The target is a BrnT family toxin from Pseudomonadota, possibly a single domain of it: MSDPDYEWDAAKAKQNLAKHGVPFETVTGFDWRTAIEAEDTRYDYGETRMQALGKIDGRYHVLVYAWRGDRIRVISLRKANRREIP

The starting antibody Fv, with VH and VL each numbered sequentially, is: VH: EVQLQQSGAELVKPGSSVKISCKTSGDTSNRNSINWVKQSHGKSLEWIGNINLAHGETRYNQKFKGKATLTVDKSSSTAYIQLNSLTSEDSAVYYCARRSDELDLLLLGALAYWGQGTTLTVSS VL: DIVMTQSPASLSASVGDTVTITCRASEFFEFHLTWYQQKQGGSPQLLVYAVDNLYDAVPSRFSGSGSGTQFSLKINRLQPEDFGTYYCQHKYMYLIAFGGGTKLEIK

Modelled complex:
């Protein structure tokens, strides 16, 4: 699978950086070859959201996203905690 | 407990269409996707695609685009697969399956719940 | 597309034996390998997730291992109820691929 194109809301990116310390720009390094994902069922978001566990620069991150055609709309990006990694 | 109950066996003629159902029960969220899997010759497993129960969004294995159409009836928590232009190559057991409700991210890749299977026989 | 190749395709063993089933991926991936057991007449049942985690009440005589392109399922002290077909599965984003299966027959 080739690397997807990304998009995001700038205000959301600022909120994510403040909350998690992770710039959305780093999502371009998300390693989909080693990633695992499924629907994010924690809430009713009014749309299908996906939760993916994968590496950026050798460190596991949790990416929450929604599909926009074949593009990925980034919603949240954070480092995974110890309980969330293999 | 989540349970997936599929419709019964089908015997159909070439060129026809068939619709197989998968009713979920015990799922408090209804936000998971139902995956469909084809088992040919009693062994070979192929993922067909999935459909989100809450929003009806679909993903397909490219091999099955044009052959399979996935739909959902949200009010009854029932997913459907429709198979068109049937040939003997479509004869198989069809399963619905979904992942666990658990929040363990290591389980994201695994299908924890499976329907009982629906045998489709396309006879000449 | 990642192709999953299982070996052996079939295997006969006696109760009490230790057996190993292997799964090879055509490309590198890390920890997103799943094993299923399908008994004759039944549906696949989740056995191992994320390479080496036993699902639910799966007996400890089952163990998964591997990394990269090579993965194994080991069954110690084989029991009569272990007869059936075993499948590995990889998930890459939303795409799911299964191995060809290993039929385990008990002598």
């Amino acid at each position: 699978m080739s690397d997807p194109d990304y998009e995001w809301d700038a205000a959301k990116a600022k909120q994510n950086l403040a909350k998690h310390g992770v710039p959305f720009e780093t999502v371009t390094g998300f390693d989909w070859r080693t990633a695992i994902e499924a629907e994010d069922t924690r809430y009713d978001y009014g749309e299908t959201r996906m939760q993916a566990l994968g590496k950026i620069d050798g460190r596991y991150h949790v990416l929450v996203y929604a599909w926009r055609g074949d593009r990925i709309r980034v919603i949240s990006l954070r480092k995974a905690n110890r309980r969330e990694i293999p | 407990e989540v349970q997936l109950q599929q419709s019964g066996a089908e015997l159909v003629k070439p060129g026809s269409s068939v619709k197989i159902s998968c009713k979920t029960s015990g799922d408090t969220s209804n936000r998971n996707s139902i995956n469909w899997v084809k088992q040919s010759h009693g062994k070979s497993l192929e993922w067909i695609g999935n459909i989100n129960l809450a929003h009806g969004e679909t993903r397909y294995n490219q091999k099955f685009k044009g052959k399979a159409t996935l739909t959902v009836d949200k009010s009854s928590s029932t997913a459907y697969i429709q198979l068109n232009s049937l040939t003997s190559e479509d004869s198989a057991v069809y399963y619905c399956a979904r992942r666990s409700d658990e929040l363990d991210l290591l389980l994201l890749g695994a299908l924890a719940y499976w329907g009982q299977g629906t045998t489709l026989t396309v006879s000449s | 597309d990642i192709v999953m190749t299982q070996s052996p395709a079939s295997l006969s063993a006696s109760v009490g034996d230790t057996v190993t089933i292997t799964c090879r991926a055509s490309e590198f991936f890390e920890f997103h390998l799943t094993w299923y057991q399908q008994k004759q007449g039944g549906s696949p049942q989740l056995l191992v997730y994320a390479v080496d985690n036993l699902y639910d009440a799966v007996p400890s005589r089952f163990s998964g291992s591997g990394s990269g392109t090579q993965f194994s399922l080991k069954i110690n002290r084989l029991q009569p109820e272990d007869f059936g077909t075993y499948y590995c599965q990889h998930k890459y984003m939303y795409l799911i691929a299964f191995g060809g299966g290993t039929k385990l027959e008990i002598k």

Every structure and effect described here comes from computer prediction, and none has been measured in a lab.

## Variant 1: VH Leu106Phe

VH Leu106, in CDR-H3, only grazes target Ile36. The predicted binding call for Leu106Phe is a loss, so the starting design remains the running best. The variant has no reliable pose to inspect, though the rigid ring may be harder to accommodate than leucine.

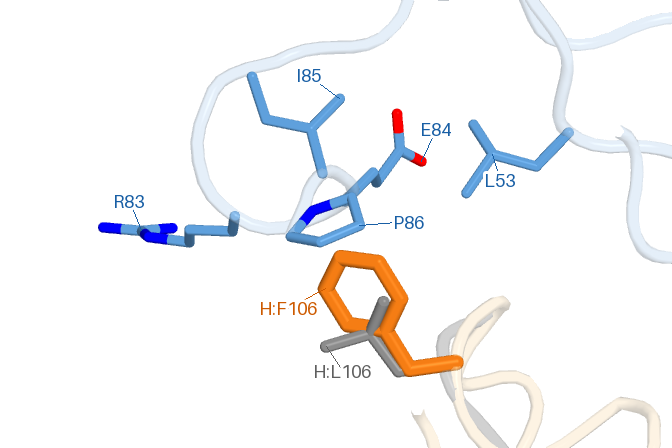
VH Leu106Phe is laid onto the earlier design's pose near target Leu53, Ile85 and Pro86, with the old side chain gray, the new one orange and the target blue. Dashes in these pictures mark polar contacts in a single prediction; the text follows the consensus of the predictions, so the two can differ.

## Variant 2: VL Leu95Ile

VL Leu95, in CDR-L3, brushes target Met1. The Leu95Ile variant comes out at about parity in predicted affinity and is set aside. Isoleucine makes no lasting contact, but there was probably little to lose.

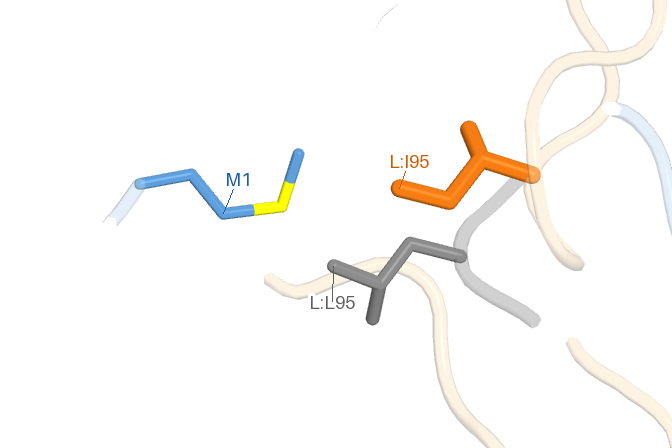
VL Leu95Ile is shown with target Met1.

## Variant 3: VH Gly109Thr and VL Tyr94Ser

VH Gly109, in CDR-H3, has no consistent target contact, while VL Tyr94, in CDR-L3, rests against target Trp67. If Gly109Thr and Tyr94Ser are applied together, binding is predicted to go up, and both enter the running best.

Thr109 lightly touches target Ile36 and Glu37. Ser94 hydrogen-bonds to target Trp67 and, through its own backbone, to Glu37, while VL Met93 stops packing against Glu37. A small polar residue may let the loop settle against the target, but neither mutation is tested alone, so the credit cannot be divided.

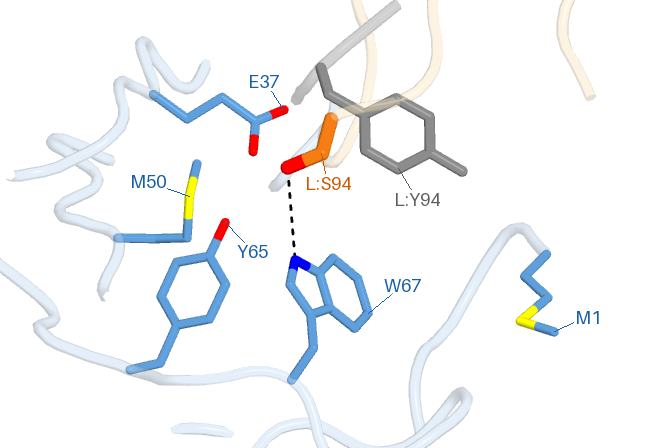
VL Tyr94Ser is shown with target Glu37, Met50, Tyr65 and Trp67.

## Variant 4: VH Leu108Ser

VH Leu108, in CDR-H3, lies against target Ala38. Leu108Ser leaves the modelled hold about as it was and is not kept. Serine hardly reaches Ala38, while VH Ser33 and Glu57 gain hydrogen bonds. Either the leucine contact matters little or these offset its loss.

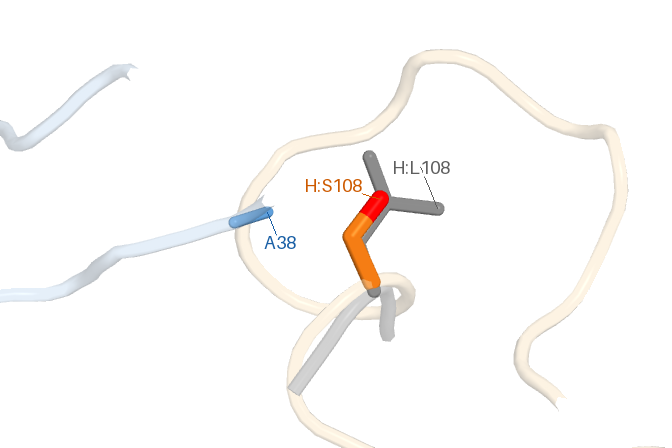
VH Leu108Ser is shown with target Ala38.

## Variant 5: VH His55Tyr

VH His55, in CDR-H2, covers the target loop from Gly46 to Thr48, hydrogen-bonding to the backbone of Glu47 and Thr48. The computed call for His55Tyr is essentially no change, so histidine stays. Tyrosine keeps the packing but bonds instead to target Asp44 and the backbone of Tyr45 and Gly46, apparently an even trade.

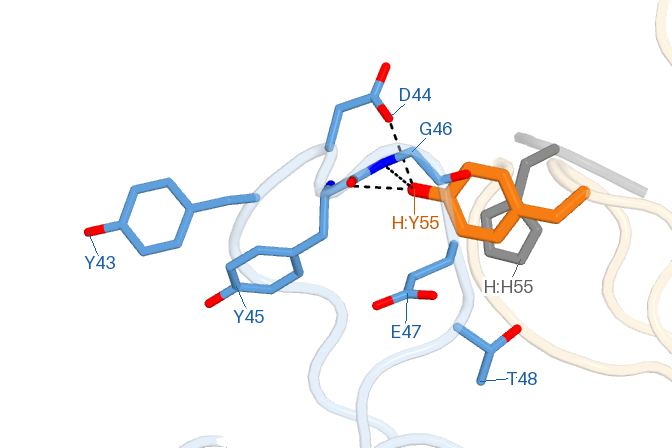
VH His55Tyr is shown with the target loop from Tyr43 to Thr48.

## Variant 6: VL Tyr92Met

VL Tyr92, in CDR-L3, leans on target Trp32. Predicted affinity for the Tyr92Met variant is roughly at parity, and tyrosine is retained. Methionine contacts both Trp32 and Met1 of the target, suggesting that a flexible nonpolar chain can stand in for the ring.

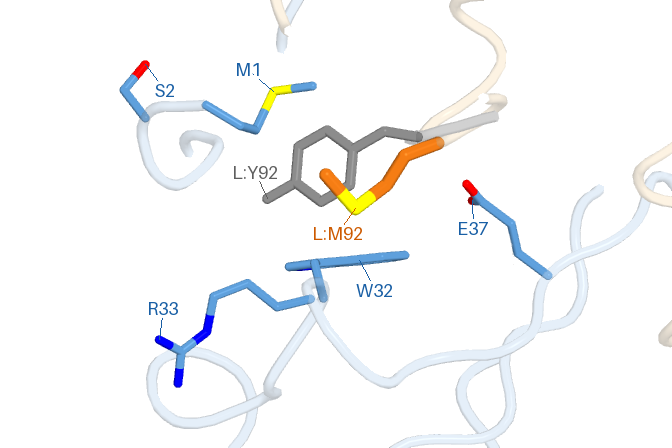
VL Tyr92Met is shown with target Met1, Trp32 and Arg33.

## Variant 7: VH Glu57Ser

VH Glu57, in CDR-H2, sits against target Thr48 and hydrogen-bonds to its backbone. With Glu57Ser, binding is expected to stay about flat, and the running best stands. Serine only skims target Glu47 and Thr48, so the glutamate's contacts seem dispensable.

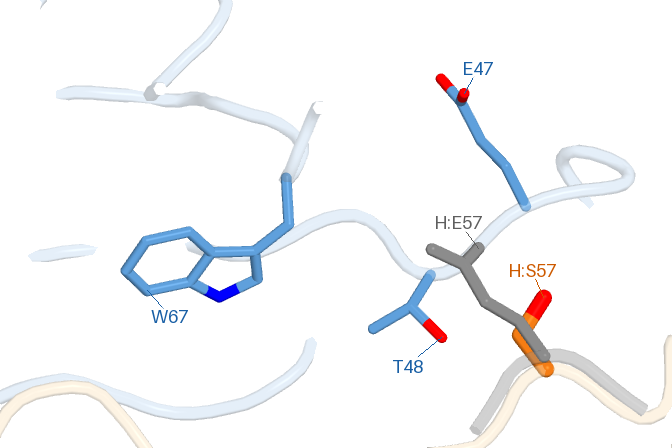
VH Glu57Ser is shown with target Glu47, Thr48 and Trp67.

## Variant 8: VH Leu105Asn and VL Phe28Ile

VH Leu105, in CDR-H3, presses against target Ile36, and VL Phe28, in CDR-L1, against target Thr34. Together, Leu105Asn and Phe28Ile leave the predicted hold looser, and both are dropped. Asn105 now just brushes Ile36, and Ile28 leaves Thr34 for a faint contact with target Arg33. Reduced nonpolar packing is a plausible cause, but either mutation could be responsible.

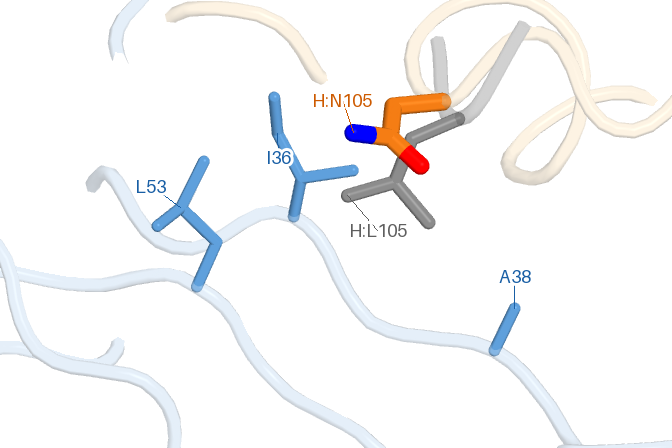
VH Leu105Asn is shown with target Ile36, Ala38 and Leu53.

## Variant 9: VL Phe31Tyr

VL Phe31, in CDR-L1, lies across target Thr34 and Ile36. The predicted call for Phe31Tyr is no real change, so phenylalanine stays. Tyrosine keeps both contacts, which suggests that the shared ring does the work and the hydroxyl adds little.

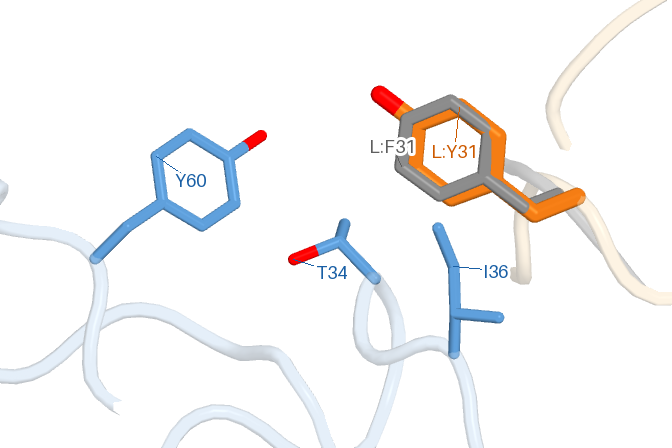
VL Phe31Tyr is shown with target Thr34, Ile36 and Tyr60.

## Variant 10: VH Leu105Gly

This variant changes only VH Leu105, the partner of target Ile36. Leu105Gly shows a loss in predicted affinity and is discarded. Glycine scarcely meets Ile36 and may also make the loop floppier. Together with the asparagine variant, this suggests that Ile36 needs a substantial hydrophobic side chain opposite it.

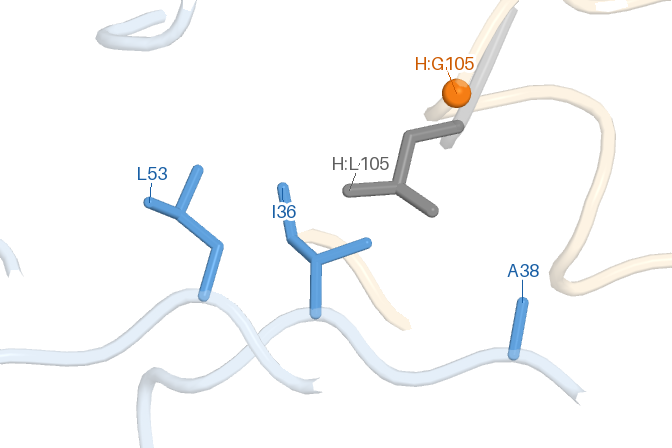
VH Leu105Gly is shown with target Ile36, Ala38 and Leu53.

## Variant 11: VH Arg59Trp and Leu108Val

VH Arg59, in CDR-H2, lies along target Trp67, and VH Leu108 contacts target Ala38. If Arg59Trp and Leu108Val are both applied, predicted binding goes down sharply, and neither is kept. No trustworthy pose emerges, so contacts cannot explain the result. The earlier tolerance of serine at 108 casts suspicion on the bulky tryptophan, without isolating it.

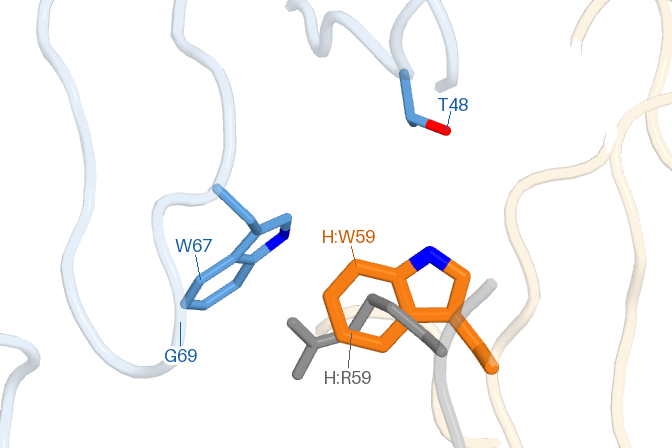
VH Arg59Trp is shown with target Thr48, Trp67 and Gly69.

## Variant 12: VL His32Gln

VL His32, in CDR-L1, touches target Ala35 and hydrogen-bonds to its backbone. His32Gln leaves the modelled hold much tighter and joins the running best.

Glutamine keeps the Ala35 bond, adds hydrogen bonds to the backbone and side chain of target Glu37, and fits against Ile36 and Glu37. Its flexible amide can both donate and accept hydrogen bonds, which probably suits the exposed backbone groups of this strand better than a rigid ring does.

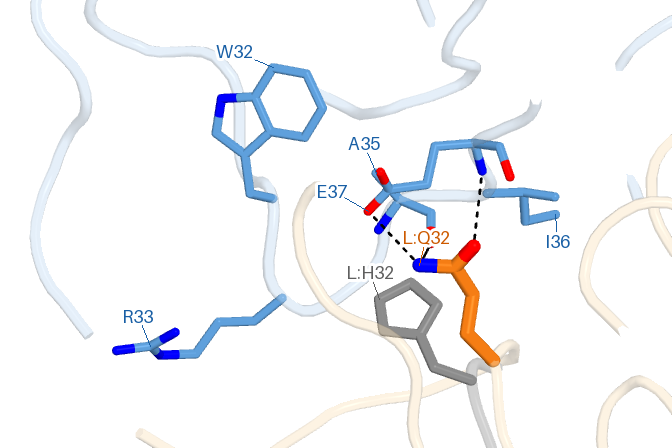
VL His32Gln is shown with target Trp32, Ala35, Ile36 and Glu37.

## Variant 13: VL Phe31Glu

In the running best, VL Phe31 contacts target Thr34, Ile36 and Pro86. The computed call for Phe31Glu is a large loss, and it is rejected. Glutamate retains only the Ile36 contact. Since tyrosine was tolerated, the likely problem is replacing a broad ring with a charge on a mostly nonpolar patch.

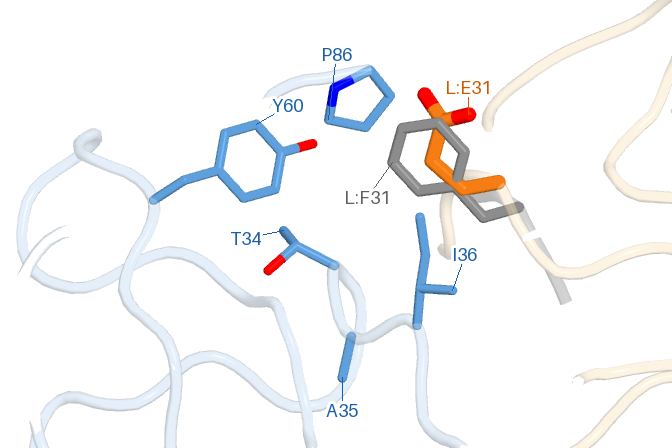
VL Phe31Glu is shown with target Thr34, Ile36 and Pro86.

## Variant 14: VH Arg59His

Besides lying along target Trp67, VH Arg59 now hydrogen-bonds to the backbone of Gly69 and forms a salt bridge with Asp70. The Arg59His variant has lower predicted affinity, so arginine stays. Histidine touches target Thr48 and Trp67 but loses both polar links, probably because it is shorter and mostly uncharged.

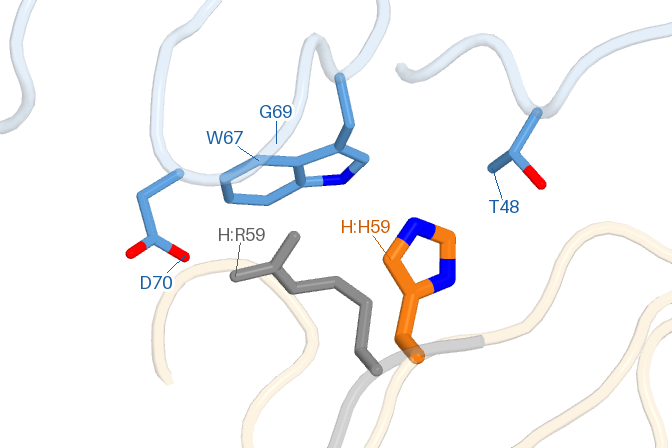
VH Arg59His is shown with target Thr48, Trp67, Gly69 and Asp70.

## Variant 15: VH Arg59Lys and VL Phe31Met

VH Arg59 engages target Trp67, Gly69 and Asp70, while VL Phe31 covers target Thr34, Ile36 and Pro86. With Arg59Lys and Phe31Met applied, binding is expected to fall steeply, and the pair is dropped.

Lysine only grazes Trp67 and, despite its charge, makes neither polar link. Methionine keeps just Ile36, and VL Phe28 also loses target Thr34. Both sites may need a flat group, guanidinium at one and an aromatic ring at the other, but their shares of the loss are unknown.

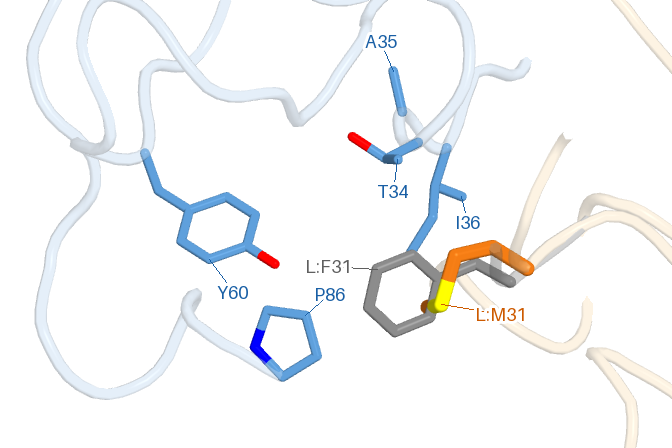
VL Phe31Met is shown with target Thr34, Ile36 and Pro86.

## Variant 16: VH Asn32Tyr

VH Asn32, in CDR-H1, is in faint contact with target Glu39 and Thr41. Asn32Tyr leaves the predicted hold far looser and is not adopted. Tyrosine settles against Thr41, but VH His55, Arg59 and Leu105 lose contacts with target Thr48, Gly69 and Gln51, respectively. The larger ring may gain its local contact by nudging the whole VH face out of position.

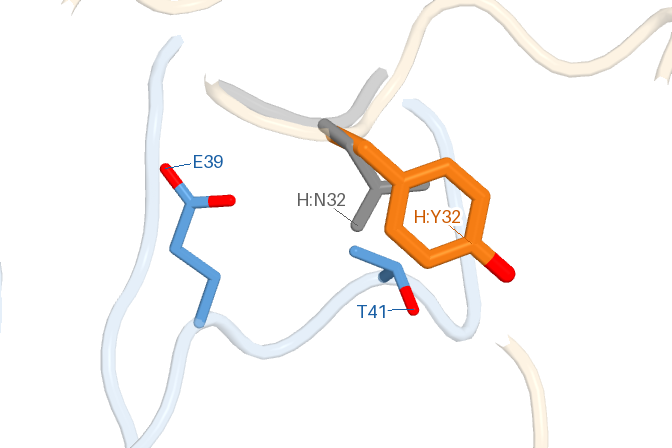
VH Asn32Tyr is shown with target Glu39 and Thr41.

## Variant 17: VH Glu57Gln

VH Glu57 now rests on target Thr48 and hydrogen-bonds to both its backbone and side chain. The modelled call for Glu57Gln is little or no change, so glutamate remains. Glutamine keeps the backbone bond and shifts its packing to target Glu47. As with serine, the negative charge appears unnecessary.

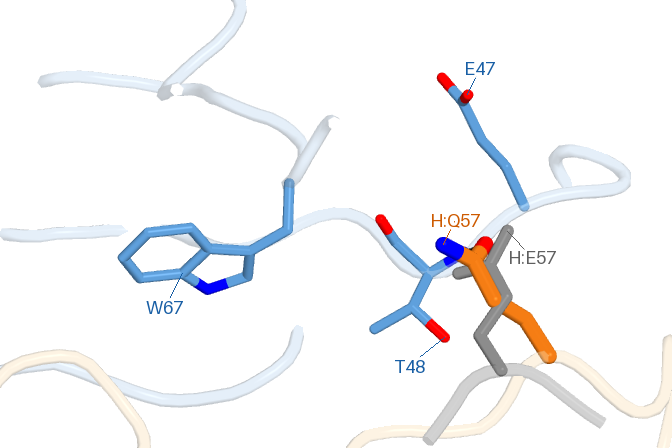
VH Glu57Gln is shown with target Glu47, Thr48 and Trp67.

## Variant 18: VL Met93Leu

VL Met93, in CDR-L3, nestles among target Pro4, Trp32 and Trp67, and its backbone hydrogen-bonds to target Glu37. The Met93Leu variant gains predicted affinity and becomes the running best. Leucine has the same partners, and VH His55 loses its packing against target Thr48, so the contacts do not explain the gain. Perhaps the branched, less flexible side chain fits this hydrophobic site more snugly.

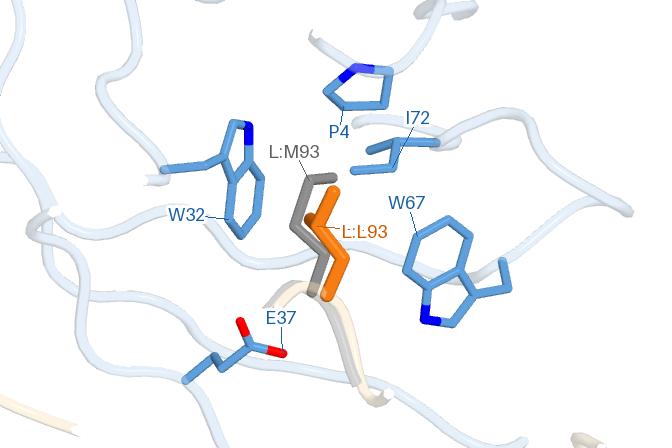
VL Met93Leu is shown with target Pro4, Trp32, Glu37, Trp67 and Ile72.

## The overall best and the target's preferences

The overall best carries VH Gly109Thr with VL His32Gln, Met93Leu and Tyr94Ser. It is predicted to bind far better than the starting design, and its interface is modelled with confidence.

Its sequence is: VH: EVQLQQSGAELVKPGSSVKISCKTSGDTSNRNSINWVKQSHGKSLEWIGNINLAHGETRYNQKFKGKATLTVDKSSSTAYIQLNSLTSEDSAVYYCARRSDELDLLLLTALAYWGQGTTLTVSS VL: DIVMTQSPASLSASVGDTVTITCRASEFFEFQLTWYQQKQGGSPQLLVYAVDNLYDAVPSRFSGSGSGTQFSLKINRLQPEDFGTYYCQHKYLSLIAFGGGTKLEIK

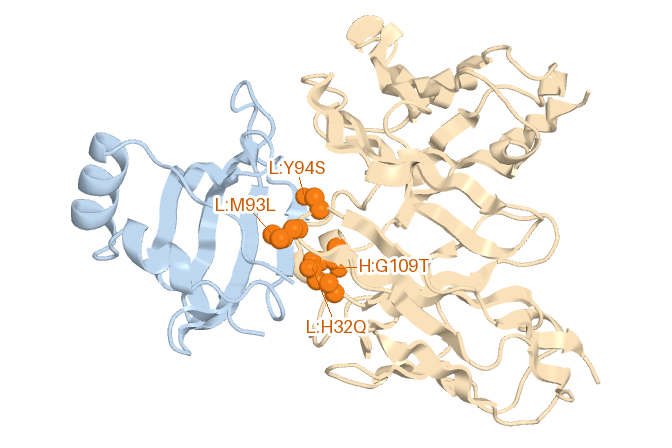
The final complex is shown with the target pale blue, the binder pale orange and the side chains that differ from the start as orange spheres.

The predictions favor a binder that hydrogen-bonds along the target strand from Ile36 to Glu39 and covers the nonpolar surfaces beside it. Target Glu37 is central, bonding to the glutamine at VL 32 and to the backbone of VL Leu93 and Ser94. VH Ser33 and Arg99 hold target Glu39, and VH Arg31 lies along target Thr41, Tyr43 and Asp44, though these three binder positions were never varied.

For packing, the predictions favor an aromatic ring at VL 31 over target Thr34, Ile36 and Pro86, leucine at VH 105 against Ile36, and leucine at VL 93 between Trp32 and Trp67. Arginine is preferred at VH 59 beside Trp67, although its links to Gly69 and Asp70 do not appear in every model, including the final one. VH 55, 57 and 108 and VL 92 and 95 tolerate the single substitutions tried, without gaining from them.

The predictions argue against a negative charge at VL 31, removing the side chain at VH 105, replacing VH Arg59, and introducing aromatic bulk at VH 32 or 106, where even a residue that hardly touches the target proves costly to change.